# An antibody Fv against a Dinghuibacter sigma-70-like protein

The target was a sigma-70-like protein from Dinghuibacter, possibly a single domain of it: MKERNTHLLDVADVPEDTLISLMKAGETKAYRYFFWEYADYVNTLAHSLLSNPEDAQVVMQQIMRDVWTKRKTSWLKAPLKPFLYREVYRQCQPFLEGKRRASLLGRLFRP

The starting Fv, numbered sequentially along each chain, was: VH: EVQLVESGGGLVQPGGSLRLSCAASGFTSSFKFDHWVRQAPGKGLEWVASIFSFIDSTSYADSVKGRFTISADTSKNTAYLQMNSLRAEDTAVYYCARERPLYIVYWGQGTLVTVSS VL: DIQMTQSPSSLSASVGDRVTITCRASQSIGSWLAWYQQKPGKAPKLLIYSASSLQSGVPSRFSGSRSGTDFTLTISSLQPEDFATYYCQQNYDDTLTFGQGTKVEIK

Here is the predicted structure of the unmutated complex.
């Protein structure tokens, strides 16, 4: 038995607005489908910005949790890929600022 | 190659406890929605419990509610079934299974639990 | 809980026969139904998902259909490797209920 990124679902053609509405209604199946479709996309974007797979995973997990916890708000909106791109950019900033702060401390303590 | 491997089955007396493990390997996706399904000797399939640990979503069959607890350690890619207050009717082969997505696609080969005096 | 009533519980058939297995849901579940095949001593194998969609690698002699809350698995021409037990399973809610199974035996 081999794992493949094979889409087995009858819901492959669900419009994004329908998917968002189902998640807002609390349908965990809709969220599982969303996670399947978008988690790797989000992780890849975060990794390209941070060049650290562990930090990228943290950002991806936080964004995916936020989608569920904030699902009933206007923050979650279509189109999903641009929305997620903006969220990746926003949520990567603390990690980039942490790198910058560490570099500043390194300069302050140079021999 | 993807694989699910159950362990922890065995013989236990009524009222006893047992912990089953399901180790996953070869999966590349972060998606992990796991199930336990059991089959008593000569009988049909019975769903037991499910977990999507990312959002703390669990569900249980009425026959095991309050006695069994499903959990997962995502860092070890392992799901668990803690079985307490075991009864003779819990005797079965226990399969772990993983969704992909919305339907179970991957199954382990099962581990036998025998609850007998 | 959603009950899945599967019939018949067993049947005998010859190679080449058309076999029909029925599953009825106790309430509307849309197309949230899967069919599994299980051979003795083996784990189940997914055949059909979403009531009528054929899983990759499954022969085209297998088909599924839905009429309201009635679901049918059909094997158009039974082969020797199809002697097994078949289960329907609803995936509408989080309680994933299986039918009782249908054993297909050699006549």
């Amino acid at each position: 038995m081999k794992e493949r990124n094979t889409h087995l679902l009858d819901v492959a053609d669900v419009p994004e607005d329908t998917l968002i509405s189902l998640m807002k209604a609390g349908e965990t199946k809709a969220y599982r489908y969303f996670f399947w479709e978008y988690a790797d996309y989000v992780n890849t974007l975060a990794h390209s910005l941070l060049s650290n797979p562990e930090d990228a995973q943290v950002v991806m997990q936080q964004i995916m949790r936020d989608v569920w916890t904030k699902r009933k708000t206007s923050w979650l909106k279509a189109p999903l890929k641009p929305f997620l791109y903006r969220e990746v950019y926003r949520q990567c900033q603390p990690f980039l600022e942490g790198k910058r702060r560490a570099s500043l401390l390194g300069r302050l303590f140079r021999p | 190659e993807v694989q699910l491997v159950e362990s922890g089955g065995g013989l236990v007396q009524p009222g006893g406890s047992l912990r089953l493990s399901c180790a996953a390997s070869g999966f590349t996706s972060s998606f992990k929605f796991d199930h336990w399904v059991r089959q008593a000797p000569g009988k049909g399939l019975e769903w037991v419990a499910s977990i999507f640990s990312f959002i703390d979503s669990t569900s249980y069959a009425d026959s095991v509610k309050g006695r069994f607890t499903i959990s997962a350690d995502t860092s070890k890619n392992t799901a668990y079934l803690q079985m307490n207050s075991l009864r003779a009717e819990d005797t079965a082969v226990y399969y772990c299974a993983r969704e992909r997505p919305l339907y179970i696609v991957y199954w382990g080969q099962g581990t036998l639990v025998t609850v007998s005096s | 809980d959603i009950q899945m009533t599967q019939s018949p519980s067993s049947l005998s058939a010859s190679v080449g026969d058309r076999v029909t297995i029925t599953c009825r849901a106790s309430q509307s579940i849309g197309s949230w139904l899967a069919w599994y095949q299980q051979k003795p001593g083996k784990a189940p194998k997914l055949l059909i998902y979403s009531a009528s969609s054929l899983q990759s690698g499954v022969p085209s002699r297998f088909s599924g259909s839905r009429s309201g809350t009635d679901f049918t698995l059909t094997i158009s021409s039974l082969q020797p490797e199809d002697f097994a037990t078949y289960y329907c399973q609803q995936n509408y809610d989080d309680t994933l209920t299986f039918g009782q199974g249908t054993k297909v035996e050699i006549k």

All structures and outcomes below came from computational prediction, and real binding may differ.

## CDR-H3 and the interface periphery

The first mutant, heavy Y103R and V105L with light D94S, left the modelled interface about as good as before, so the starting design remained the reference. Heavy Y103 had only grazed target D10, and light D94 target T28. None of the new side chains held a contact, although the pose shifted and heavy L102 left target K29.

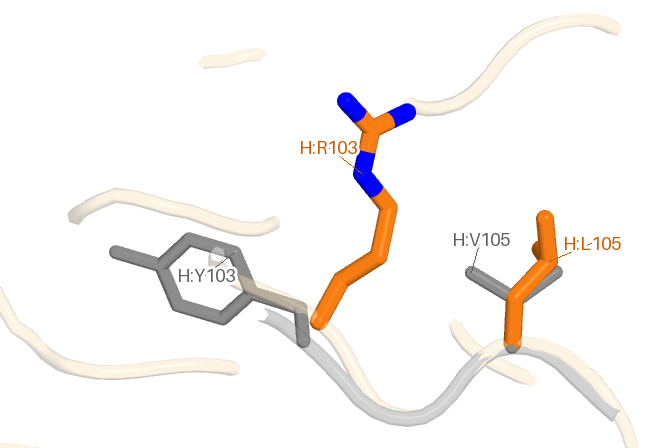
Heavy Y103R and V105L, overlaid on the new pose with no target residue close enough to draw; close-ups show old side chains in gray, new ones in orange and target residues in blue. Only one of the repeated predictions is pictured each time, with dashes for its possible hydrogen bonds; the text goes by what most predictions agree on, which may be fewer bonds.

Heavy T28V and Y103W with light D93S were disfavored by the calculation. The valine barely reached target Q57, while the other edits removed faint contacts with target D10 and K29. The pose moved and heavy S30 lost its packing on target F35, which may explain the decline.

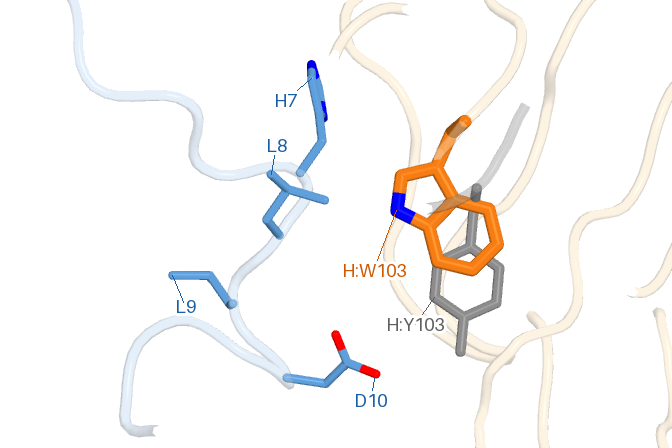
Heavy Y103W with target H7, L8, L9 and D10.

## Heavy-chain residues around target R32

With heavy F33Y and Y106T and light D94S, the modelled interface deteriorated. Tyrosine in CDR-H1 packed on target R32 just as phenylalanine had, and neither other new residue held a contact. The contacts did not explain the loss.

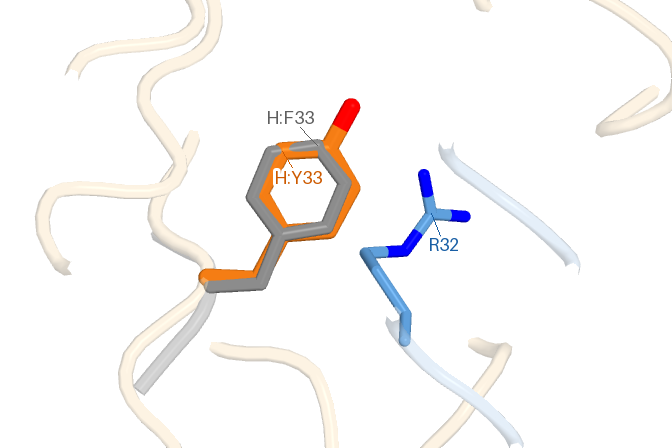
Heavy F33Y with target R32.

The single edit heavy F52N, in CDR-H2, was disfavored. The phenylalanine had packed against target Y31, R32 and F35, whereas asparagine merely brushed Y31. As the pose shifted, heavy S30, F54 and L102 lost contact with target F35, M64 and K29, respectively. A small neutral amide apparently offered nothing to replace the ring's packing.

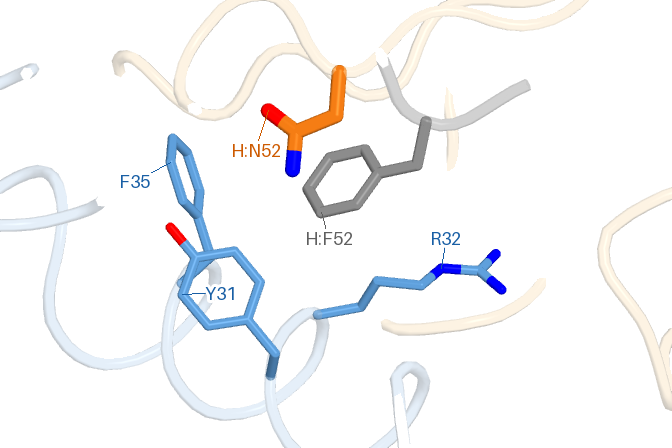
Heavy F52N with target Y31, R32 and F35.

The calculation favored heavy F33V, F52D and P101K, and this mutant became the reference. Valine still packed on target R32, and lysine took over proline's contact with target W36. Aspartate gave up the aromatic packing and only lightly touched R32, though its charge complemented the arginine. In the shifted pose, heavy S30 traded target F35 for a hydrogen bond to Q61, light Y92 gained target L9, and heavy L102 left target K29. No edit could be credited alone.

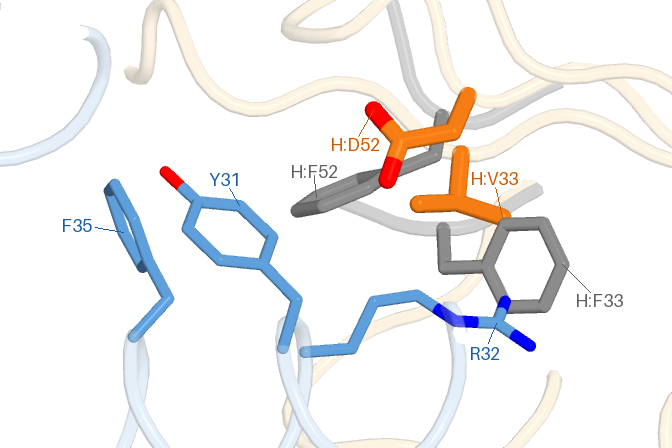
Heavy F52D and F33V with target Y31, R32 and F35.

Heavy F31Y improved the modelled interface and was carried forward. This CDR-H1 ring stayed on target R32 and F35 but exchanged W36 for target Y31, while heavy S30 lost its hydrogen bond to target Q61. Tyrosine's hydroxyl may have suited a site mixing aromatic and charged residues, although it formed no identified hydrogen bond.

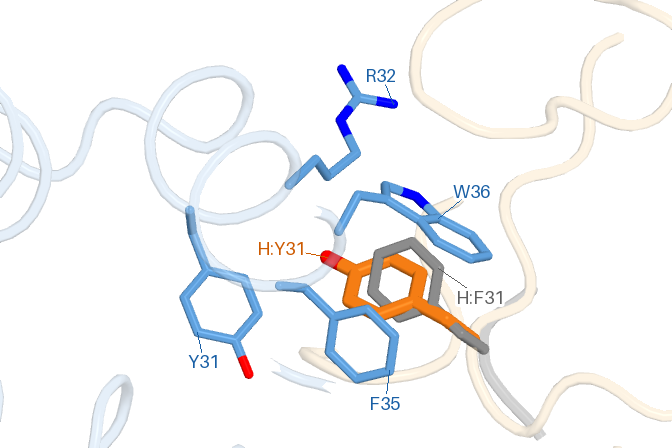
Heavy F31Y with target Y31, R32, F35 and W36.

## CDR-H1 and the surface around target F35

Heavy S30I made no appreciable difference to the calculation, and the reference stood. Serine had contacted only target Q61; isoleucine also packed on F35 and M60, and heavy F54 gained a backbone hydrogen bond to target R65. The nonpolar side chain matched its surroundings, but extra contact alone brought no predicted benefit.

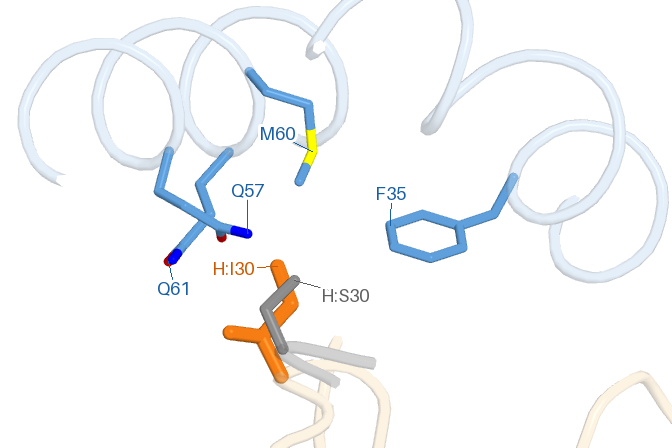
Heavy S30I with target F35, Q57, M60 and Q61.

Heavy S30I combined with heavy S57T and R100D was favored, giving a new reference. The isoleucine and heavy F54 made the same gains as before. Threonine in CDR-H2 packed on target T28, which serine had barely reached, and heavy L102 gained target W36. Neither arginine nor aspartate at heavy 100 held a contact. Since S30I alone had been neutral, the gain probably required one or both partners, perhaps through threonine's added methyl or reduced positive charge facing a site containing target K29 and R32.

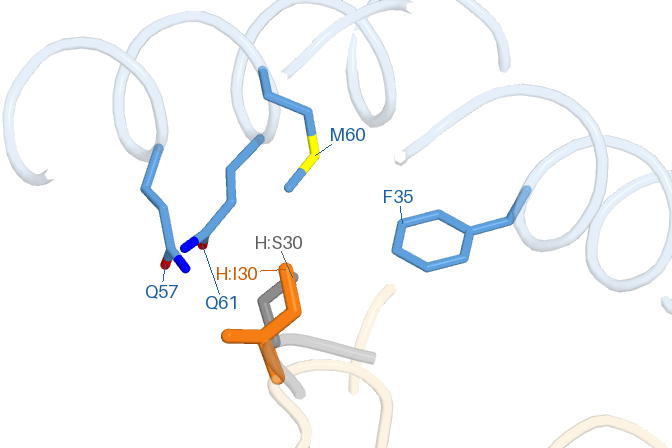
Heavy S30I with target F35, Q57, M60 and Q61.

The modelled interface deteriorated sharply with heavy Y31D and light N91Q and Y92F. In the current reference, heavy Y31 spanned target Y31, R32, F35 and W36; aspartate kept only F35 and W36, hydrogen-bonding to the latter. In CDR-L3, glutamine retained only the backbone hydrogen bond to target K29, and phenylalanine moved from target L9 to H7. The shifted pose paired light R66 with target D10 but broke a salt bridge that light D94 had by then formed with target R32. Heavy I55 and L102 also left target T28 and Y33. Lost aromatic packing was one plausible cause among several.

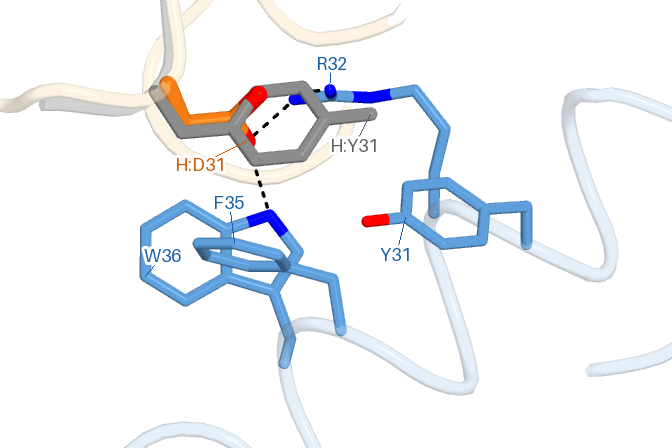
Heavy Y31D with target Y31, R32, F35 and W36.

## CDR-H2 and the light-chain loops

Heavy I55F with light I29H and S31R was strongly disfavored. Isoleucine in CDR-H2 had packed on target T28, Y31 and W68, and phenylalanine missed T28. The CDR-L1 edits removed faint contacts around target L9, and light D94 lost its salt bridge to target R32. Either loop could have been responsible.

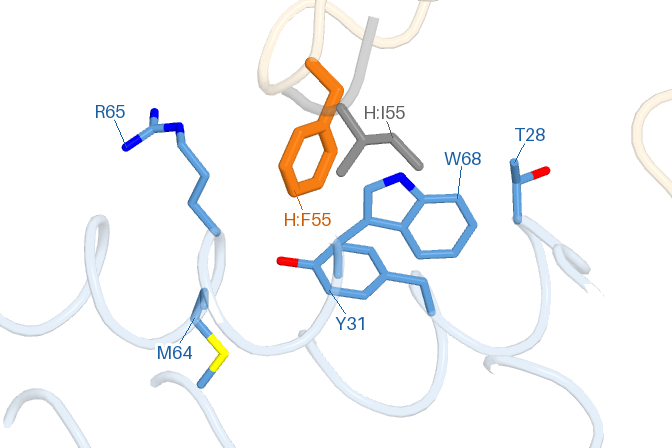
Heavy I55F with target T28, Y31, M64, R65 and W68.

Heavy D52G alone caused a large deterioration in the modelled interface. In this reference the aspartate formed a salt bridge with target R32; glycine made no steady contact, and heavy I55 slipped off target T28. Together with F52N, this suggested that the position needed to engage R32, by either packing or charge.

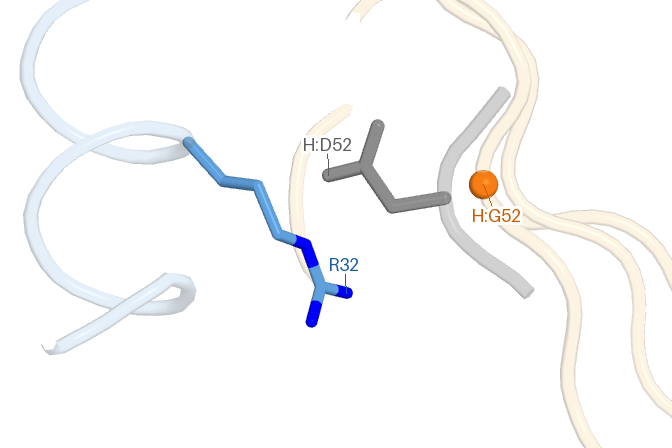
Heavy D52G with target R32.

The calculation heavily disfavored heavy I55Y and K101Y with light Y92L. Heavy Y55 lost target T28 but reached F35 and M64, hydrogen-bonding to the M64 backbone. Heavy Y101 kept target W36 and added a hydrogen bond to E37, while light L92 stayed on target L9. However, the pose shifted and both heavy Y31 and F54 left target Y31, a loss that may have outweighed the new bonds.

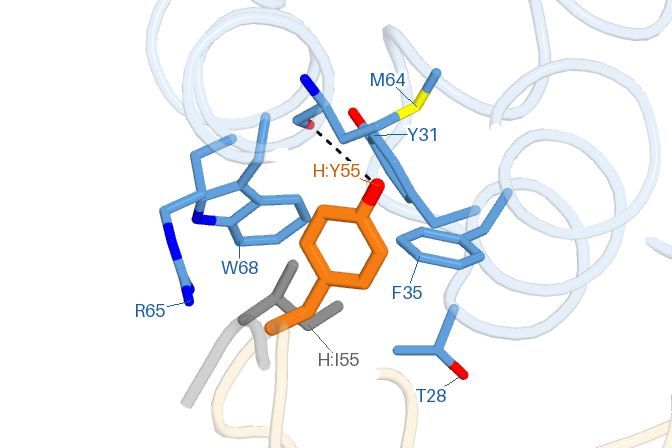
Heavy I55Y with target T28, Y31, F35, M64, R65 and W68.

Heavy I55Y with light W32Y and D94H was also strongly disfavored. Heavy Y55 again exchanged target T28 for the M64 backbone, and the same heavy-chain rings left target Y31 as the pose moved, suggesting that the bulkier residue displaced them. Light Y32 extended tryptophan's packing and backbone hydrogen bonding from target L9 to D10. Histidine, however, barely touched target K29 and gave up light D94's hydrogen bond to target T28 and salt bridge to R32.

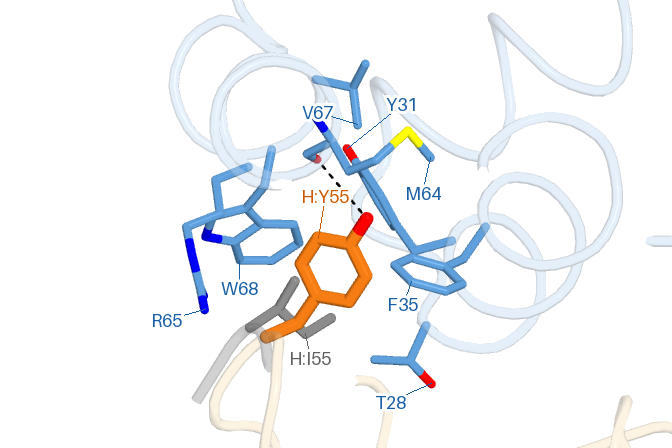
Heavy I55Y with target T28, Y31, F35, M64, R65, V67 and W68.

With heavy I55E and light I29M and L96V, the modelled interface deteriorated severely. No reliable pose emerged, so new contacts could not be read. Both light-chain residues had been marginal contacts, which made a charge placed against target Y31 and W68 a plausible but unproven cause.

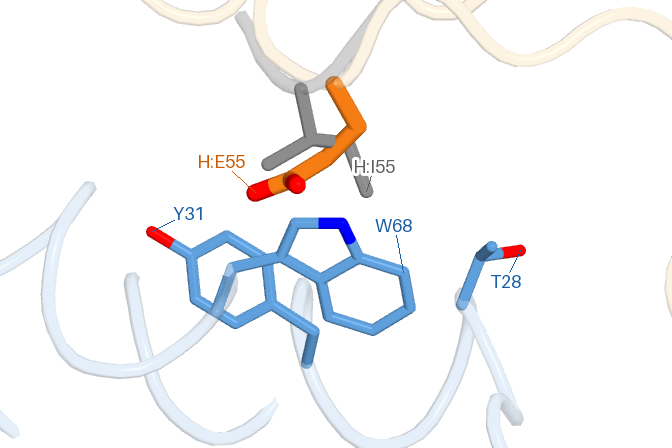
Heavy I55E, overlaid on the reference pose, with target T28, Y31 and W68.

Light I29V left the calculation essentially indifferent and was not kept. Isoleucine had skimmed target L9 and D10, and valine skimmed only L9, consistent with a peripheral position tolerating a conservative edit.

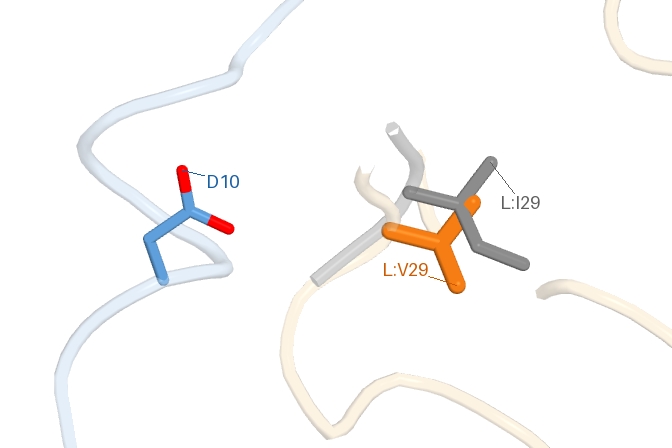
Light I29V with target D10.

Heavy D52G and F54L with light G30P were markedly disfavored. Glycine again removed the salt bridge to target R32. Leucine kept target F35, Q61 and R65 but lost Y31, M64 and the backbone hydrogen bond to R65. Proline, which lacks an amide hydrogen, lost glycine's backbone bond to target D10. Light W32 gained target K29, but heavy I55 left target T28 and light D94 lost its salt bridge. D52G had been highly damaging alone, so the other edits' costs remained uncertain.

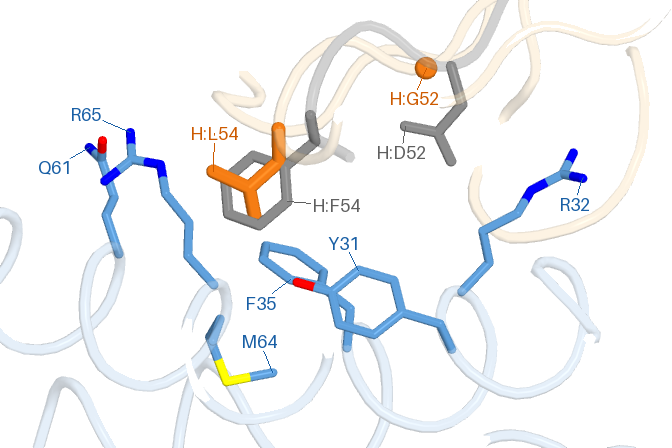
Heavy F54L and D52G with target Y31, R32, F35, Q61, M64 and R65.

## The interface as a whole

The best design carried heavy S30I, F31Y, F33V, F52D, S57T, R100D and P101K, with the light chain unchanged. Its interface was confidently predicted, and the calculation favored it greatly over the start.

Its sequence was: VH: EVQLVESGGGLVQPGGSLRLSCAASGFTSIYKVDHWVRQAPGKGLEWVASIDSFIDTTSYADSVKGRFTISADTSKNTAYLQMNSLRAEDTAVYYCAREDKLYIVYWGQGTLVTVSS VL: DIQMTQSPSSLSASVGDRVTITCRASQSIGSWLAWYQQKPGKAPKLLIYSASSLQSGVPSRFSGSRSGTDFTLTISSLQPEDFATYYCQQNYDDTLTFGQGTKVEIK

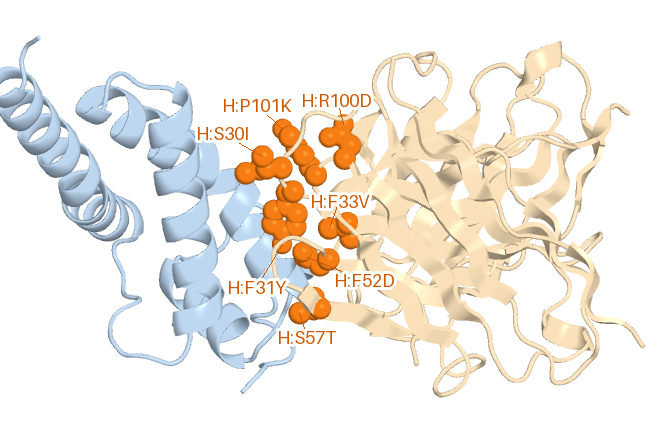
The final complex, with the target in pale blue, the binder in pale orange and side chains differing from the start as orange spheres.

The predictions favored surrounding target R32 with acidic residues: heavy D52, the best supported individually, along with heavy E99 and light D94. They also favored aromatic cover for target Y31 and F35, with tyrosine preferred to phenylalanine at heavy 31 and phenylalanine retained at heavy 54. Aliphatic packing completed this face, with heavy I55 on target T28, Y31 and W68, heavy I30 near target M60, and heavy K101 and L102 on target W36. Light G30, W32, N91 and Y92 held the edge formed by target L9, D10 and K29.

The calculation argued against glycine or asparagine at heavy 52 and, on evidence from combined edits only, against aromatic or acidic residues at heavy 55 and aspartate at heavy 31. New hydrogen bonds did not rescue mutants that loosened the predicted contacts with target Y31 and R32.